# A nanobody against an aminoacyl-tRNA synthetase anticodon-binding domain

The target is a class I aminoacyl-tRNA synthetase anticodon-binding domain-containing protein from a Dehalococcoidales bacterium, possibly represented here by a single domain.

Target sequence: MSTTVNALEKTLGCLKGSESFDHDSLEQSLRPLAEELGLKAGQLFGAIRVAVTGLTVSPPLFETMMVLGRKKCLERLEKAITKLSCMEK

Starting nanobody sequence: EVQLVESGGGLVQPGGSLRLSCAASGRIYGTLMMGWYRQAPGKGRELVAGILVVDGDTGYADSVKGRFTISRDNAKNTLYLQMNSLRPEDTAVYYCAFYQLRGRIFRPGTVSYWGQGTLVTVSS

The predicted pose of the binder on its target:
Amino acid sequence: MSTTVNALEKTLGCLKGSESFDHDSLEQSLRPLAEELGLKAGQLFGAIRVAVTGLTVSPPLFETMMVLGRKKCLERLEKAITKLSCMEK
Amino acid sequence: EVQLVESGGGLVQPGGSLRLSCAASGRIYGTLMMGWYRQAPGKGRELVAGILVVDGDTGYADSVKGRFTISRDNAKNTLYLQMNSLRPEDTAVYYCAFYQLRGRIFRPGTVSYWGQGTLVTVSS
């Protein structure tokens, strides 16, 4: 669970630095991040999906993020990080 | 089951406008996201505009922002793409897509439905 907070924090930082917010740009940014974190891509993307959509099932993640937009995605990631961090003892 | 039929494509000069329509019929409730994709010759299919149904959020690929507008008419179950300031690089087959929650809970996921496509050619 603490690795989830770290993964979401790294995702937030990566997305704040990105210039484009489309499928290819998101995949190119986030797939290498999964490798850096020692996660399978599906583990990282699943955590992002729950943070951004509140669901474990959604339309394709990166297209969903493009439609939501950068601002809303960043806000939801920040809220998820805060919530998970507060649930720590 | 959903059937999607696109229309409105054609030949247009650079700087011109077209409006694409996607008429949806069948079981349309339960749709999570609707979108317009395009596929240029020799390239993959890319999402150019989308709507998230629940809250109405819309989003666009950077290449079309400010020029394309996605909208829908719920009474007619029709999705639109208004394309202004068209450029030769917008030449592609445009596809309408709907993503619905899968009806069987034991197989979670989404199902996508696609139209047959409508050709847009931007050339002088």

The site on the target combines a loop carrying V57, S58, P59 and P60 with a helical surface formed by E63, T64, M66, V67 and L68. The target's K72 and R76 add positive charge at the rim. The binder meets this site with all three CDRs and the framework residues Y37 and L47, while its D62 lies near the like-charged target D22. Numbering runs sequentially along each chain and follows no antibody scheme.

All structures and binding changes described here are computed, and none has been confirmed by measurement. Each mutant is made from the working design, the best sequence so far, and compared with it.

## The centre of the interface

The first mutant is L32->F + L52->W + T110->H. Binder L32 rests on target P59, L52 on target T64, V67 and L68, and T110 on target S58. The variant shows greatly reduced predicted binding, and the model cannot place it reliably. Three larger rings may overcrowd the interface, although no one mutation can be blamed.

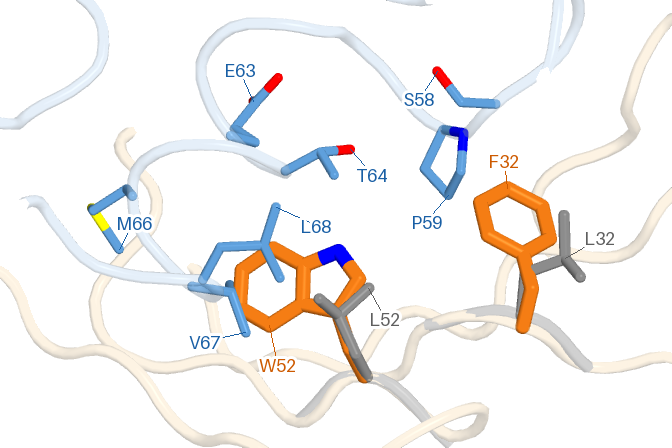
L52->W and L32->F overlaid on the earlier pose near target P59, T64, V67 and L68, with old side chains gray, new ones orange and target residues blue. Here and below, any dashes link polar atoms that lie close in one sampled model; the text counts only contacts that most of the models share.

Y99->Q + P108->L + T110->D alters CDR3, where Y99 lies against target P59 and P60, P108 grazes target V57, and T110 meets target S58. Checked computationally, this looks like a major downgrade, with no dependable bound arrangement. Losing an aromatic ring against the prolines, loosening the loop and adding a charge are all possible causes.

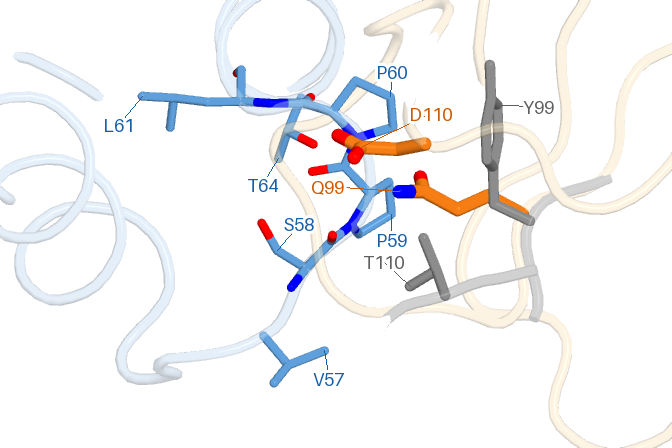
Y99->Q and T110->D overlaid on the earlier pose near target V57, S58, P59 and P60.

M33->R replaces a CDR1 methionine that touches target P59 and V67. What it produces is far weaker predicted binding, with no settled position on the target. A charged group is probably hard to accommodate between two nonpolar side chains.

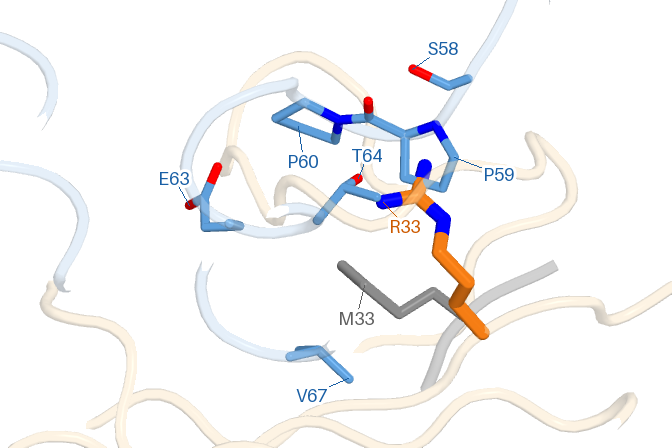
M33->R overlaid on the earlier pose near target P59, E63 and V67.

G59->Q adds a side chain in CDR2, where the glycine only brushes target M66 and V67. With it in place, the binder is expected to bind much worse, and its orientation becomes uncertain. The glycine's slight contact may mean that the backbone approaches the helix with little room for a side chain.

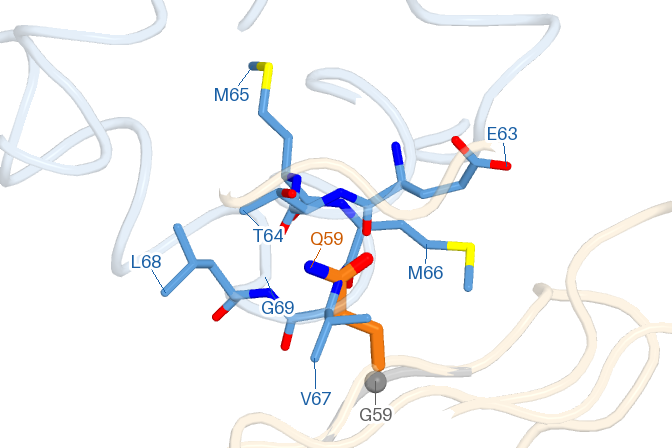
G59->Q overlaid on the earlier pose near target M66 and V67.

L52->I moves the branch point of the leucine that covers target T64, V67 and L68. When binding is modelled, the result is near parity with the working design, which keeps its leucine. Isoleucine gives up T64 but retains V67 and L68, suggesting that the hydrophobic pair matters more.

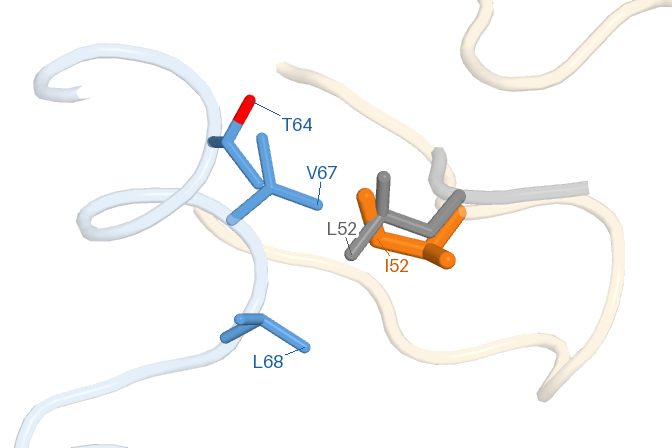
L52->I beside target T64, V67 and L68.

M33->Y puts a ring in place of the methionine between target P59 and V67. Following this mutation, the complex shows severely impaired predicted binding and no trustworthy geometry. Since uncharged tyrosine fares as poorly as arginine, the space probably selects for size and shape as well as nonpolar character.

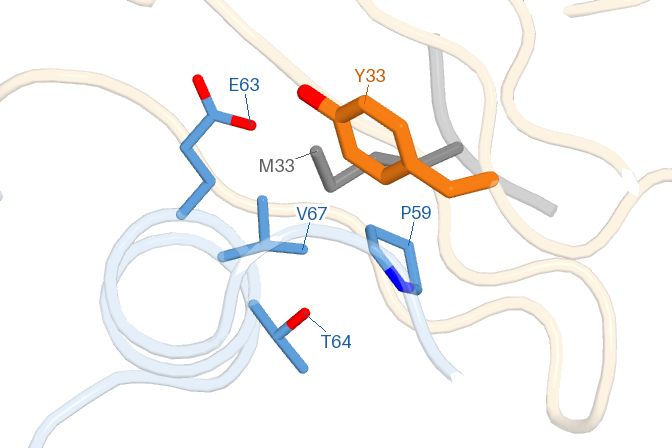
M33->Y beside target P59, E63, T64 and V67.

L52->E brings a charge to the leucine's place on target T64, V67 and L68. The variant shows reduced predicted binding, so the starting sequence remains the working design. Glutamate keeps only the L68 contact. Compared with isoleucine, it probably covers the patch poorly and pays a price for shielding its carboxylate from water.

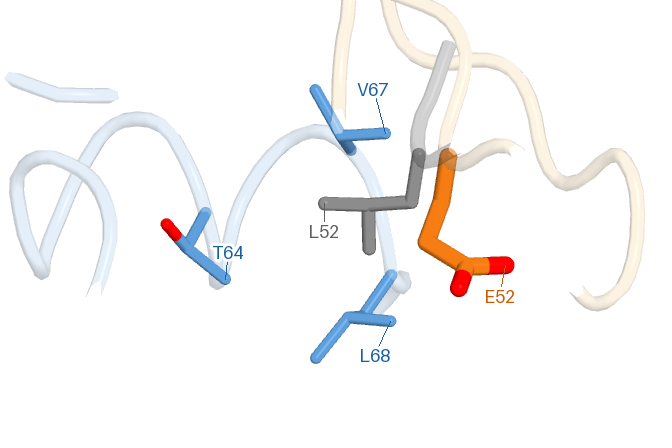
L52->E beside target T64, V67 and L68.

## The CDR3 edge and the CDR2 rim

T110->V swaps a hydroxyl for a methyl on the residue that meets target S58. In the calculation this looks like an upgrade, and it becomes the working design. Valine keeps S58 and also reaches target V57. Because threonine and valine have almost the same shape, the gain probably comes from presenting a nonpolar group to the target's valine.

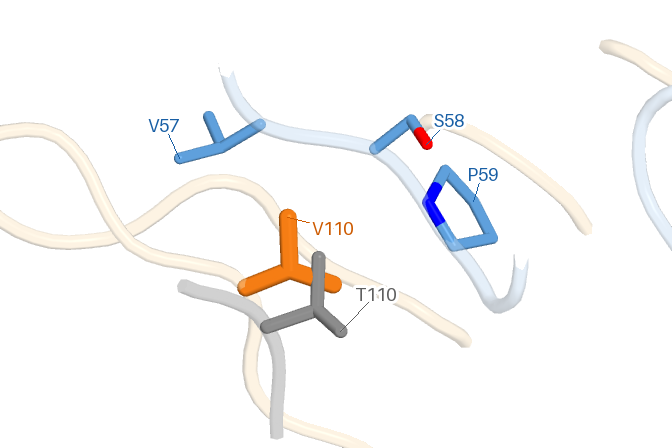
T110->V beside target V57, S58 and P59.

L52->I + D57->I changes two CDR2 residues. Binder L52 now rests on target V67 and L68, while D57 lies against target K72 and forms a salt bridge with it. The pair produces tighter predicted binding, and both mutations are carried forward.

I52 keeps the leucine's contacts, and I57 lies against target L68 and K72, plausibly using the hydrocarbon part of the lysine. Both D57 and binder D55 cease to form salt bridges with K72, so these appear dispensable. The earlier neutral result for L52->I points toward position 57 as the source of the gain, but D57->I is not tested alone.

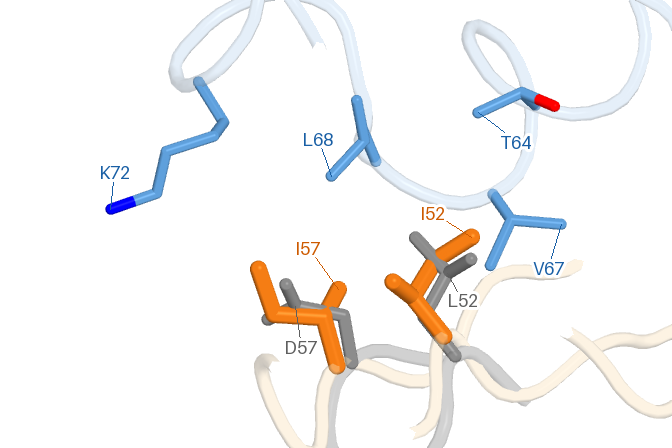
D57->I and L52->I beside target T64, V67, L68 and K72.

D55->E lengthens the binder acid paired with target R76. With glutamate in place, the binder is expected to bind about as well as before, and the mutation is not kept. The salt bridge survives, suggesting that either length can reach the arginine. Elsewhere, binder Y37 loses its hydrogen bond to target E63, and binder D62 is no longer close to target D22. These changes may offset each other.

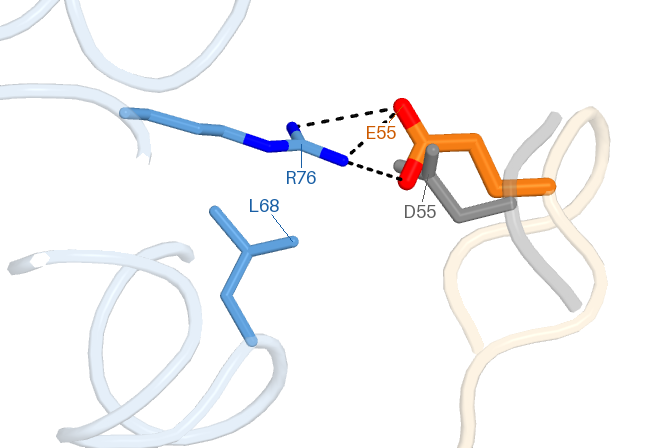
D55->E beside target L68 and R76.

D55->E + R104->I + V111->I combines the same change opposite target R76 with mutations at two CDR3 residues that make no lasting target contact. Modelled binding is roughly level with the working design, which stays as it is. E55 again pairs with R76, and neither isoleucine engages the target. Added hydrophobicity seems to offer little where it has no partner.

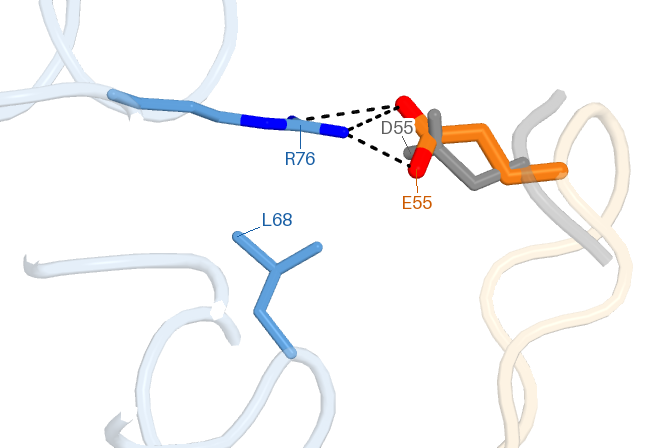
D55->E beside target L68 and R76.

I57->S replaces the binder isoleucine on target L68 and K72 with a small polar residue. The resulting complex shows essentially unchanged predicted binding, and isoleucine is retained. Serine hydrogen-bonds to K72, binder D55 regains its salt bridge to that lysine, and binder D62 gains a hydrogen bond to target S20. Polar contacts apparently compensate for the lost packing, so position 57 need not be hydrophobic.

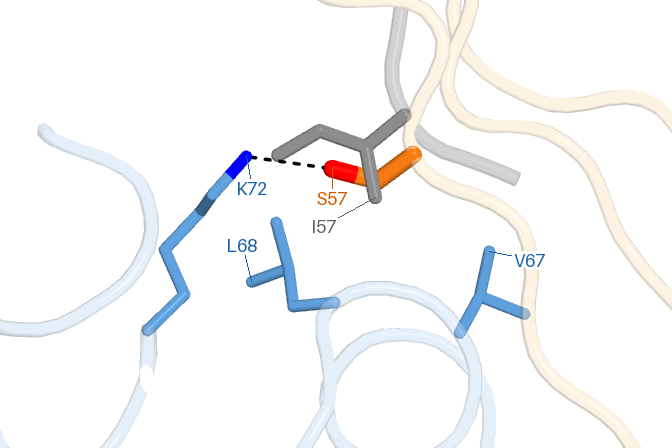
I57->S beside target V67, L68 and K72.

## The CDRs along the target's loop and helix

G59->L + P108->I + G109->S changes three lightly engaged binder residues: G59 skims target M66 and V67, while P108 and G109 skim target V57. The variant shows sharply reduced predicted binding and has no well-defined placement. Crowding at position 59 would agree with the glutamine result, but the CDR3 mutations may also contribute.

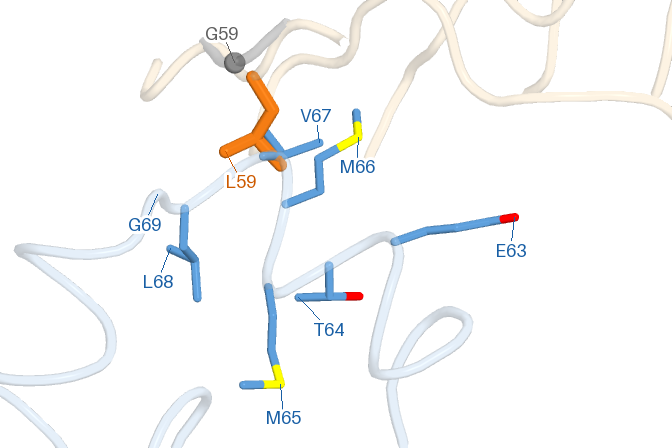
G59->L overlaid on the earlier pose near target M66 and V67.

In D55->V + G59->F + Y99->G, binder D55 starts out paired with target R76, and G59 lies just beside target M66 and V67. Y99 covers target P59 and P60 and, in this working design, hydrogen-bonds to target E63. Computationally the mutant is a steep downgrade, with no convincing complex. It removes a salt bridge and an aromatic contact while adding bulk near the helix, and these effects cannot be separated.

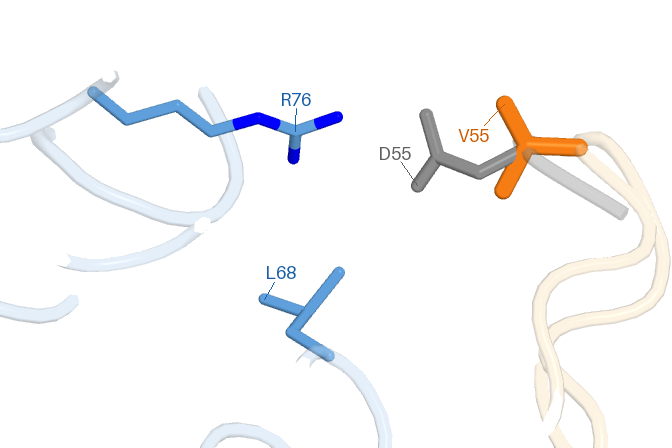
D55->V overlaid on the earlier pose near target L68 and R76.

T31->I + V54->S + G109->V touches every CDR. Binder T31 and V54 have no persistent target contact, and G109 only grazes target V57. Together the mutations produce tighter predicted binding, and all three enter the working design.

The new side chains do not explain the gain directly: I31 and S54 still lack steady contacts, and V109 still just grazes V57. However, binder L32 now also meets target L55, and P108 settles against target V57. The mutations may shape the loops so that existing residues fit better, though none can be credited individually.

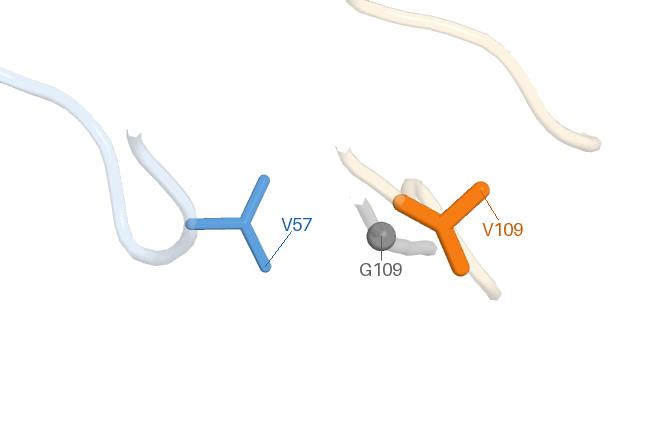
G109->V beside target V57.

I28->T + G103->L + F106->G changes CDR1 and CDR3 residues with no sustained hold on the target. With these in place, the binder is expected to bind about the same, and they are not adopted. The replacements also make no steady contact, which suggests some tolerance away from the interface.

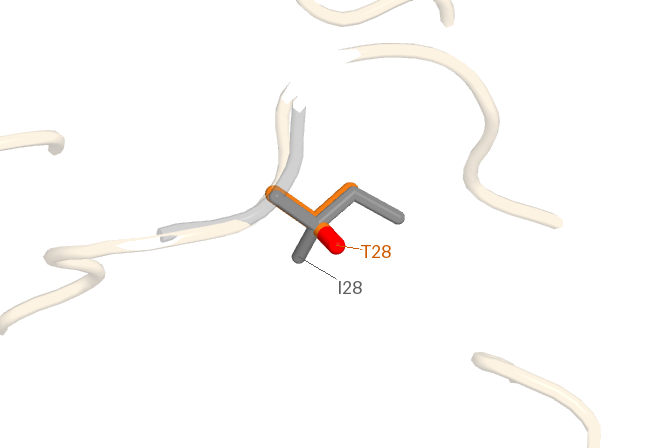
I28->T, with no target residue near enough to be drawn.

V110->P replaces the binder valine on target V57 and S58. The modelled result is a large loss of binding relative to the working design. Proline still touches V57 but loses S58, and binder P108 no longer packs against V57. Proline restricts the backbone and lacks an amide hydrogen, so it probably distorts this stretch of CDR3 despite being nonpolar.

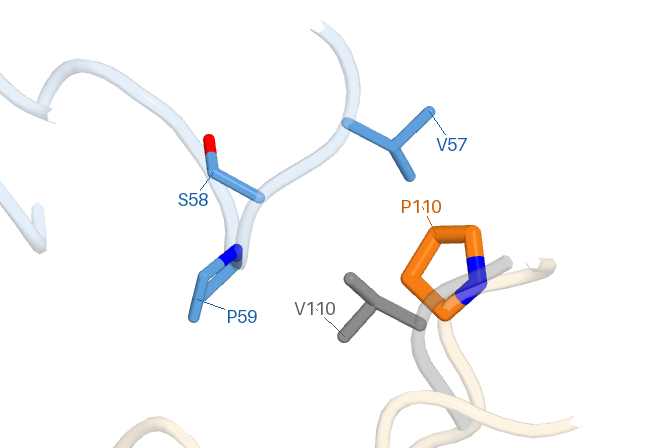
V110->P beside target V57, S58 and P59.

M33->H + G59->I + P108->L replaces the methionine on target P59 and V67, the glycine near target M66 and V67, and the proline on target V57. Following these mutations, predicted binding is badly impaired and the binder's position is unresolved. The cause is not isolated, but the result fits the sensitivity of binder positions 33 and 59 to single mutations.

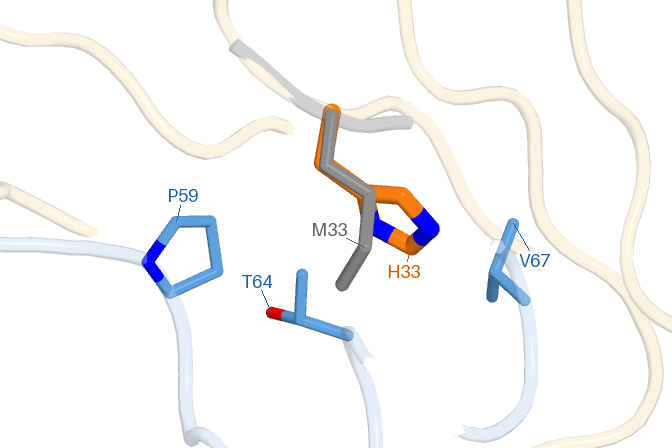
M33->H overlaid on the earlier pose near target P59, T64 and V67.

G50->D + Y99->F changes a binder glycine in light contact with target V67 and the tyrosine on target P59 and P60. The variant shows much lower predicted binding, again without a reliable placement. An acid beside V67 is a plausible cause, since phenylalanine preserves the ring. Yet the tyrosine hydroxyl can reach target E63, so its loss may matter too.

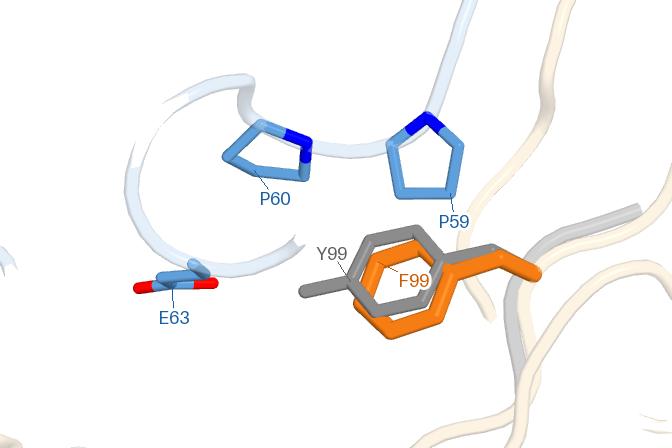
Y99->F overlaid on the earlier pose near target P59, P60 and E63.

## What the target asks of a binder

The best design overall carries T31->I + L52->I + V54->S + D57->I + G109->V + T110->V. It is predicted to bind far better than the starting nanobody, and its interface is modelled with confidence.

Final nanobody sequence: EVQLVESGGGLVQPGGSLRLSCAASGRIYGILMMGWYRQAPGKGRELVAGIIVSDGITGYADSVKGRFTISRDNAKNTLYLQMNSLRPEDTAVYYCAFYQLRGRIFRPVVVSYWGQGTLVTVSS

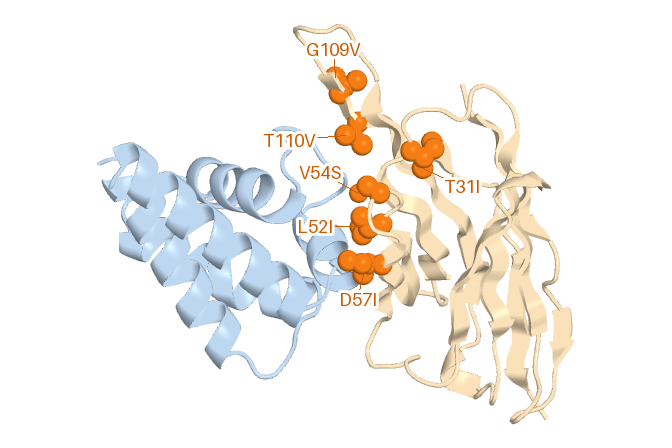
The whole final complex, with the target pale blue, the binder pale orange and side chains that differ from the start as orange spheres.

The predictions favor closely fitted nonpolar side chains across the centre of the site: methionine at binder position 33 against target P59 and V67, and leucine or isoleucine at 52 against target V67 and L68. On the target's loop, they favor valine at binder position 110 against V57 and S58. Binder L32, Y99 and P108 complete the cover of that loop, although they are changed only in combinations. The untested framework residues also contribute contacts, Y37 with target E63 and L47 with target E63 and M66.

The rim allows more choice. Either aspartate or glutamate at binder position 55 pairs with target R76, and isoleucine or serine at 57 suits target K72.

The predictions argue against arginine or tyrosine at binder position 33, an acid at 52 and proline at 110. They favor keeping glycine at 59, where every mutant with a side chain fares much worse, and more tentatively at 50. A small gap beside this target's helix is not necessarily room for a larger residue.